Engineer: The target is the acyl-CoA thioesterase YciA from Pseudomonadota: MQILTKSTQEIKEHDLVLKLMPMPSDSNINGHVFGGWTMSQIDIAGSILAAKIADGKVATIAVNYIQFKTPILVGDLISLYASIVKTGNTSITVSVEIYTQKRPFNHESVKAVEAKLTYVAIDKQGNSRPLTSI

The starting design is a 76-residue minibinder: GYSPEARAVIARLRAAKDEDVSEYVVEAEFRRSIDAAGDLVEDPTELRWRKGDAPAESVRFPEPVGVTFTDFLRRL

Predicted starting complex, target first:
Amino acid sequence: MQILTKSTQEIKEHDLVLKLMPMPSDSNINGHVFGGWTMSQIDIAGSILAAKIADGKVATIAVNYIQFKTPILVGDLISLYASIVKTGNTSITVSVEIYTQKRPFNHESVKAVEAKLTYVAIDKQGNSRPLTSI
Amino acid sequence: GYSPEARAVIARLRAAKDEDVSEYVVEAEFRRSIDAAGDLVEDPTELRWRKGDAPAESVRFPEPVGVTFTDFLRRL
């Protein structure tokens, strides 16, 4: 079980992109949040950061990996952190991590998912463009 | 719609995630296009997955799935 320490939490707060709570409609009958919903939130968080770096539209070209470590339940408070791993001429590779907290949300955060995704900057025709062009 | 192989993959991933906190790793590749309305469509071309150190399984989608990446993921 991976736990976010106090000092690491202070660094992580600069990387926070989304903080949200899954609803029953996001889960199966047992309250386990669907993997698809979780992966879509990861993509949203990654794309927000990638779009800032690209100063424009981006498209997902790869999920390098998504590693599920612990289940996410309805009512968990989840925090999605994103950071830049590298950039190429047209591409942005981001790291996304999900941490969960149980009620009352004042205890240790547990890493539930870690992921790496690659985005490409695009023009209005949907073609790849250099990060330095508009 | 989804091919029988894609539907089987979706079913396996959903069932495994519902039952087990064991480590799964998912990888995906995408093709980009612009639809008639001018909106970006991110269409999956390959999905790969494994649990722990088990051999990876994969499926390719040689034909467009016909949905956005987010919509495709929501079915997993």

How does it sit?

Analyst: Every structure and outcome here is a computer prediction, with binding judged by a modelled interface score and never measured. The binder's first strand pairs with a target strand: Tyr24, Val26, Ala28 and Phe30 make backbone hydrogen bonds to the target's Phe68, Ile66, Val63 and Ile61, respectively. The second strand lies against target Ala59 and Thr60, the first helix reaches target Phe34, and the second helix rests on the target helix carrying Met39 and Asp43.

Engineer: What does V25M do in the first strand?

Analyst: Predicted binding is essentially unchanged. Valine touches target Gln67, and the longer methionine also reaches Tyr65, without evident benefit. Val25 stays.

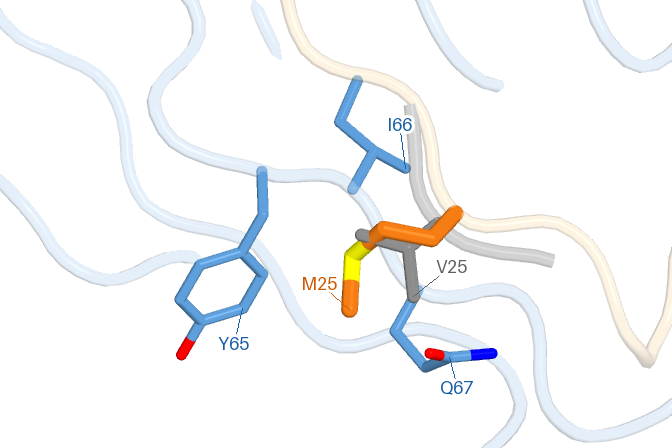
V25M beside target Tyr65 and Gln67, with the old side chain gray, the new one orange and target residues blue. In every panel, a dashed line is a polar contact in that particular model; the text follows the consensus of the predictions, so the two can differ.

Engineer: And K17L, in the first helix?

Analyst: It is predicted to boost binding greatly. Lysine lies against target Phe34, whereas leucine makes a backbone hydrogen bond with Gly35. Binder Asp18 takes over the Phe34 contact, and Glu19 gains a backbone hydrogen bond to target Asn28. Farther off, binder Glu42 no longer sits near the like charge of target Asp43, though Phe30 loses target Val63. A shorter, uncharged side chain may let the helix settle better. This becomes the working design.

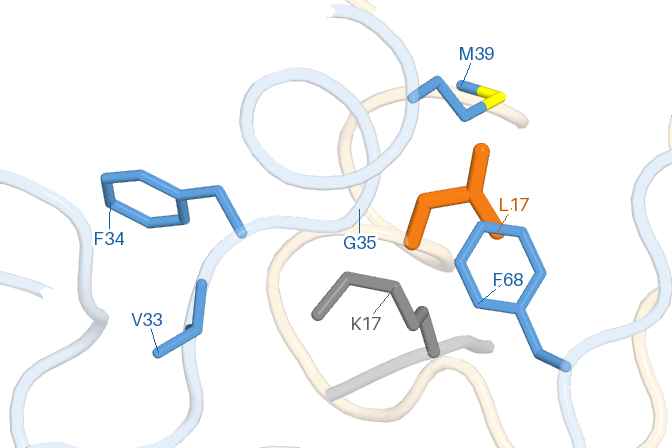
K17L with target Phe34, Gly35, Met39 and Phe68.

Engineer: What about V25R with R32P, both in the first strand?

Analyst: The modelled interface improves, and both are carried forward. Arg25 adds contact with target Tyr65 and a hydrogen bond to Gln67. Pro32 gives up arginine's hydrogen bonds to target Gly126 and Ser128, keeps Ala59 and trades Val120 for Ile61. Its compact ring plausibly suits that nonpolar patch, but neither mutation can be credited alone.

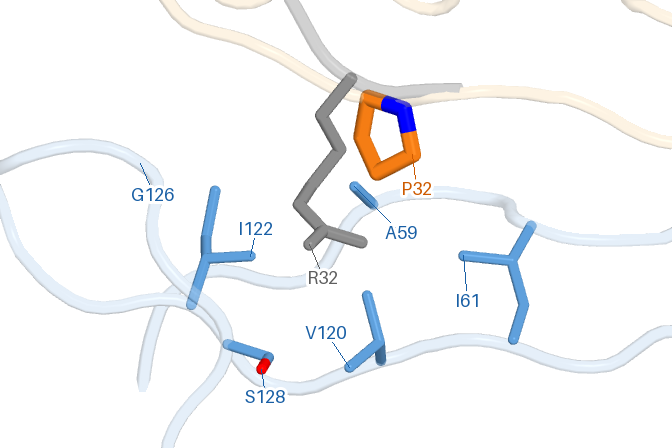
R32P among target Ala59, Ile61, Val120, Gly126 and Ser128.

Engineer: How do R25E and A28L fare along that strand?

Analyst: That variant is a poorer predicted binder than the working design. Glu25 keeps arginine's contacts with target Tyr65 and Gln67, and Leu28 keeps alanine's with target Val63. Contacts shift elsewhere, with binder Leu17 and Asp18 losing target Gly35 and Phe34. Either the reversed charge or the added bulk could be responsible, and both are dropped.

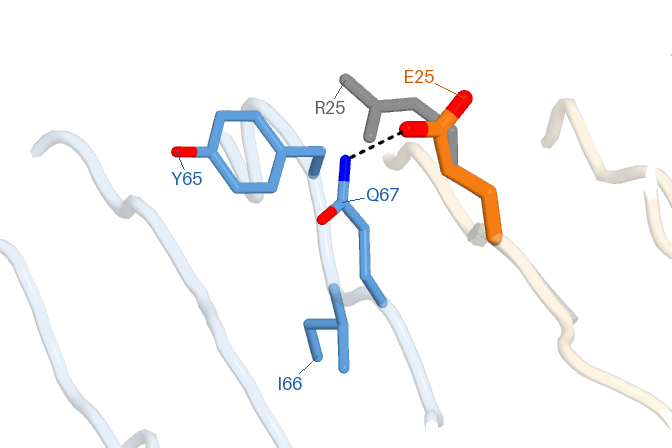
R25E beside target Tyr65, Ile66 and Gln67.

Engineer: What happens with L73T in the second helix?

Analyst: It comes out about level by the score. Leucine rests on target Met39 and Ser40, while threonine keeps Met39 and hydrogen-bonds to Ser40. That bond may offset packing lost by binder Val26 and Ala28. Leu73 remains.

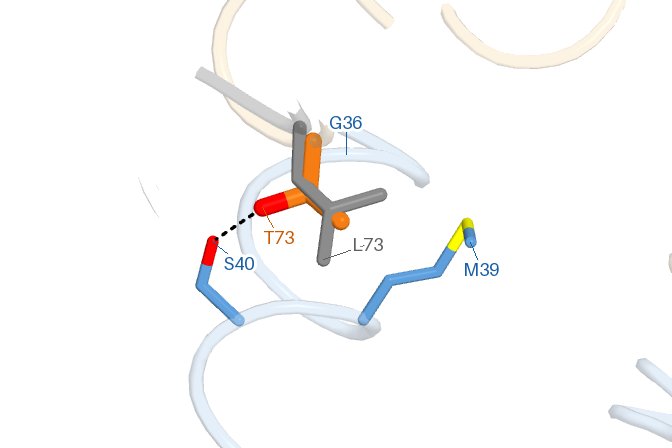
L73T near target Gly36, Met39 and Ser40.

Engineer: And E27W with A28Y, in the middle of the first strand?

Analyst: The modelled interaction gets much weaker, so neither is kept. Trp27 retains glutamate's contacts with target Asn64 and Tyr65 and adds a hydrogen bond to the Asn64 backbone. Tyr28 still pairs with target Val63 and reaches Met39, which binder Val26 loses. Two large rings may crowd the paired strands despite the new contacts.

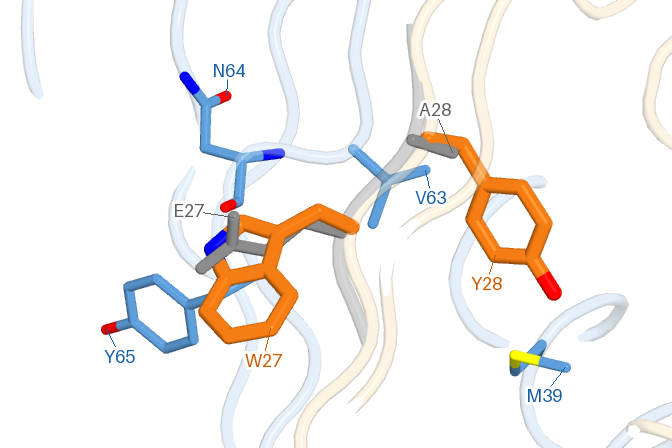
E27W and A28Y with target Met39, Val63, Asn64 and Tyr65.

Engineer: What about D18F in the first helix, together with R25E?

Analyst: The pair is predicted to diminish binding sharply and is set aside. Phe18 lies against target Asn28 and Phe34 but lacks aspartate's backbone hydrogen bond to Asn28. Position 25 loses its hydrogen bond to target Gln67, as does binder Tyr24. Both variants containing Glu25 fall behind, which casts suspicion on it, but each carries another mutation.

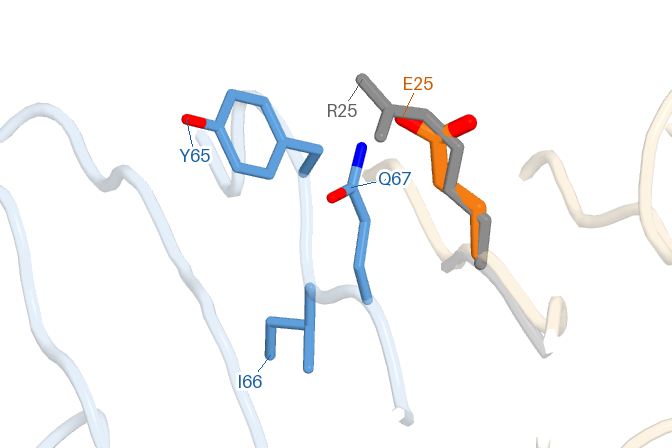
R25E, from the variant with D18F, near target Tyr65 and Gln67.

Engineer: How does E23W do, at the start of the first strand?

Analyst: It is inferior by the score, so Glu23 stays. Either residue makes the same backbone hydrogen bond with target Phe68, and the contacts don't explain the difference.

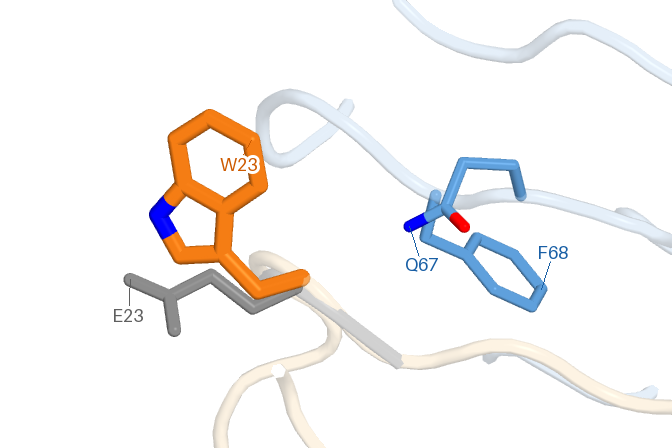
E23W beside target Gln67 and Phe68.

Engineer: And E27Y by itself?

Analyst: The modelled interface deteriorates badly. Glutamate lies against both target Asn64 and Tyr65, but tyrosine keeps only Asn64. A rigid ring may fit this surface less well than a flexible, charged side chain. Glu27 is retained.

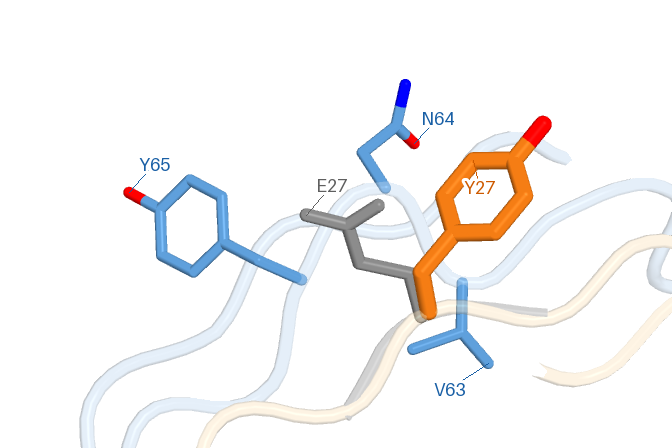
E27Y with target Val63, Asn64 and Tyr65.

Engineer: What does A28E do next door?

Analyst: It gives a far poorer predicted binder and is dropped. Alanine pairs with the backbone of target Val63 and nestles against that residue. The variant cannot be placed reliably, so its contacts are unknown. A charge pressed against a nonpolar neighbor is a plausible cause.

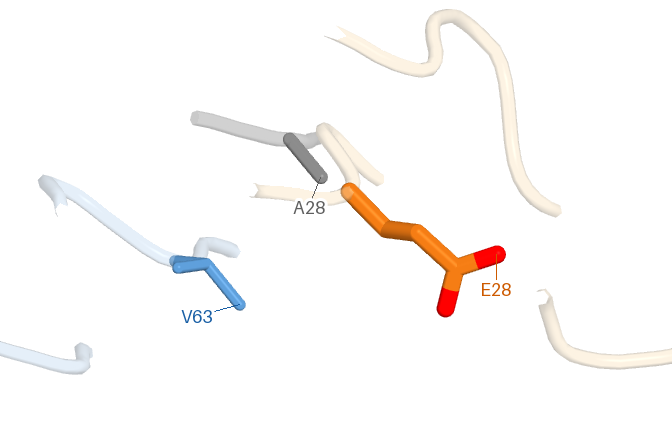
A28E near target Val63, with the variant laid onto the earlier design's pose.

Engineer: What about S22D, in the loop before the strand, with E27Q?

Analyst: The modelled interaction gets weaker, and the working design stands. Residue 22 only grazes the target around Phe68 and Lys69, as serine or aspartate. Gln27 keeps target Tyr65 and swaps packing against Asn64 for a hydrogen bond to its backbone. Losing the charge at 27 may matter, but the loop mutation could contribute too.

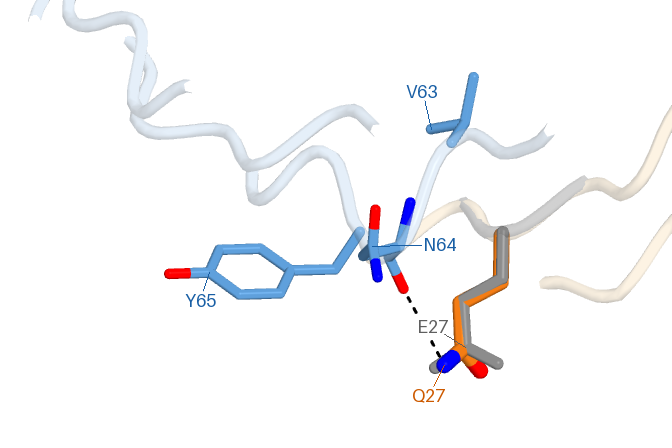
E27Q beside target Val63, Asn64 and Tyr65.

Engineer: And E27L?

Analyst: Predicted binding diminishes severely. Where glutamate contacts target Asn64 and Tyr65, the leucine variant has no trustworthy placement to inspect. Together with the other replacements, this suggests the position prefers a slender, polar side chain. Glu27 stays.

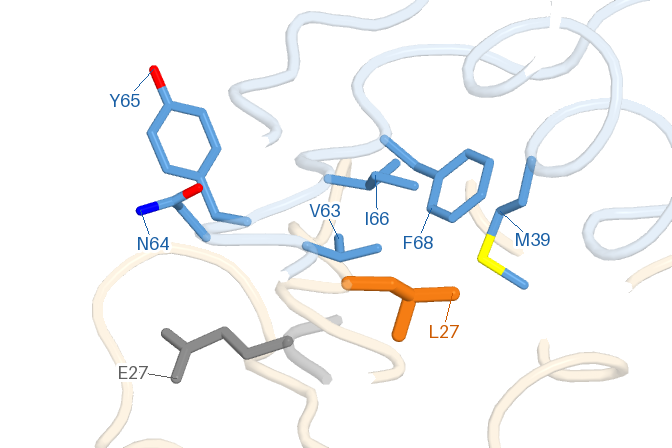
E27L overlaid on the earlier design's pose, near target Val63, Asn64, Tyr65 and Ile66.

Engineer: How about E19D in the first helix?

Analyst: The modelled interaction holds about steady. The shorter acid keeps the backbone hydrogen bond to target Asn28 and loses the one to His32, which therefore seems dispensable. The working design keeps Glu19.

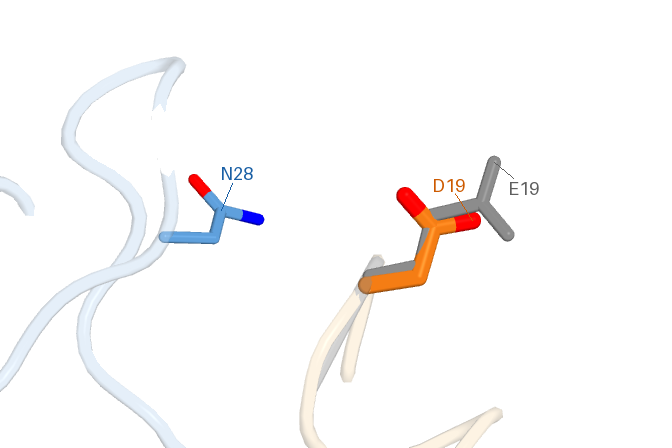
E19D beside target Asn28.

Engineer: And I34L, at the far end of the first strand?

Analyst: It makes no real difference by the score. Both isomers rest on the target's loop residues Gln125 and Gly126, so the branching appears unimportant. Ile34 remains.

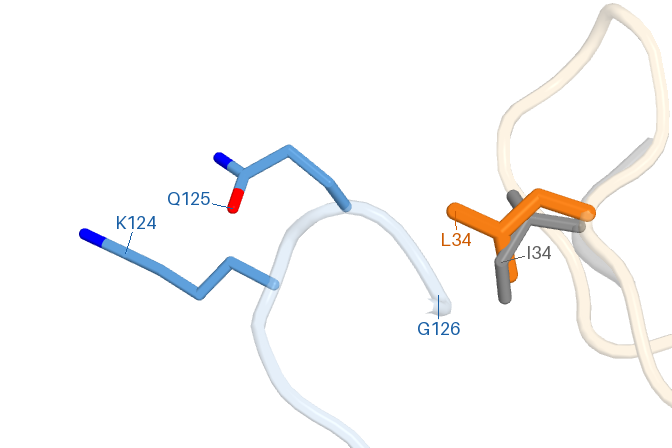
I34L near target Lys124, Gln125 and Gly126.

Engineer: What does F69S do in the second helix?

Analyst: The modelled interaction gets stronger, and Ser69 joins the working design. Phenylalanine lies against target Asp43, Thr60 and Val63. Serine gives up Val63 but hydrogen-bonds to the other two, and a hydroxyl probably suits those polar partners better than a ring does. Elsewhere, binder Asp18 trades target Phe34 for further contact with Asn28, and binder Val21 gains target Pro71. Binder Leu17 loses its hydrogen bond to target Gly35, and Arg25 its packing against target Gln67.

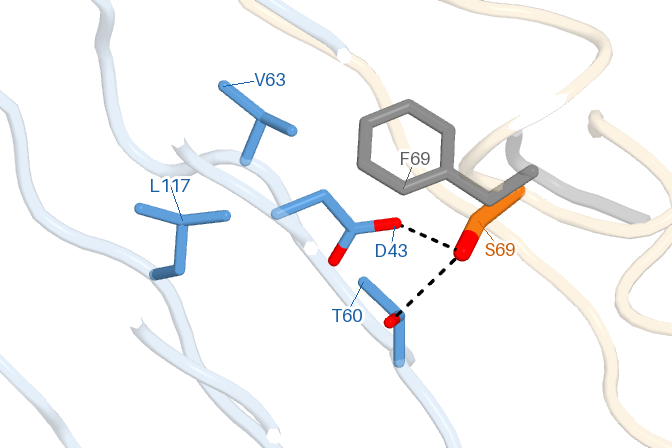
F69S among target Asp43, Thr60, Val63 and Leu117.

Engineer: And E42H, in the second strand?

Analyst: The modelled interface deteriorates, so Glu42 stays. Histidine keeps glutamate's contact with target Ala59 and its hydrogen bond to the Thr60 backbone, and even adds packing against Thr60. These contacts leave the decline unexplained.

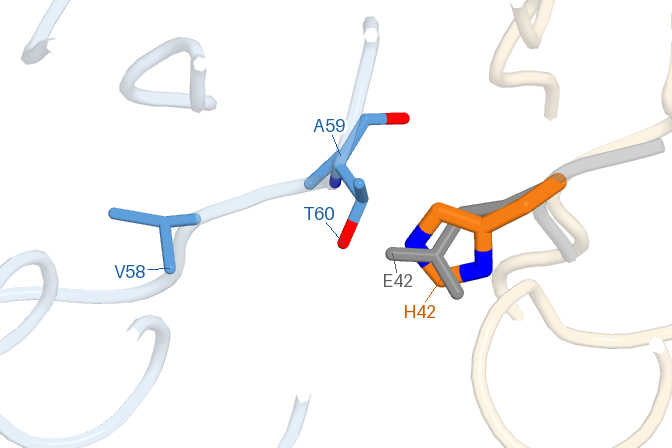
E42H beside target Val58, Ala59 and Thr60.

Engineer: Which design comes out best overall?

Analyst: The one carrying K17L, V25R, R32P and F69S, a far better predicted binder than the start, with a confidently modelled interface: GYSPEARAVIARLRAALDEDVSEYRVEAEFRPSIDAAGDLVEDPTELRWRKGDAPAESVRFPEPVGVTSTDFLRRL

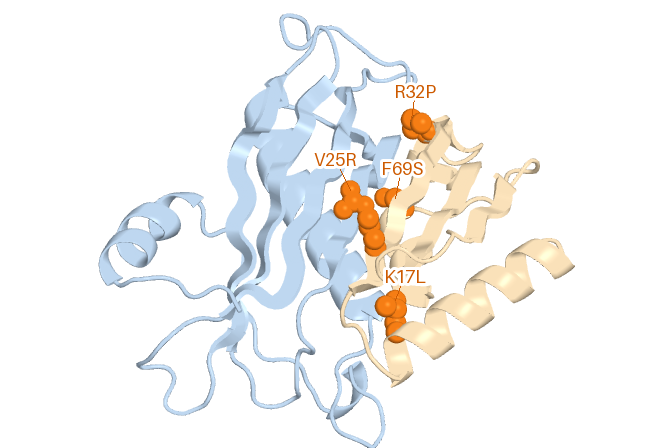
The final complex, with the target pale blue, the binder pale orange and side chains that differ from the start as orange spheres.

Engineer: So what does this target want from a binder?

Analyst: The predictions favor a strand that pairs with the target from Ile61 to Phe68, through the backbones of binder Glu23, Tyr24, Val26, Ala28 and Phe30. Along it, they prefer glutamate at 27 and a small alanine at 28, with Arg25 and Pro32 supported as a pair.

Around that strand, they favor leucine over lysine at 17, against target Gly35 and Phe68, and a small hydrogen-bonding residue at 69, facing target Asp43 and Thr60. In the final model, nonpolar binder Val26, Leu73 and Leu76 cover target Met39, while binder Arg74 forms a salt bridge with target Asp26. Positions 19, 34 and 73 tolerate the replacements tried.

The predictions argue most strongly against tyrosine or leucine at 27 and glutamate at 28, and also against tryptophan at 23 and histidine at 42. Bulk at 28 and glutamate at 25 look unfavorable too, though that evidence comes only from paired mutations.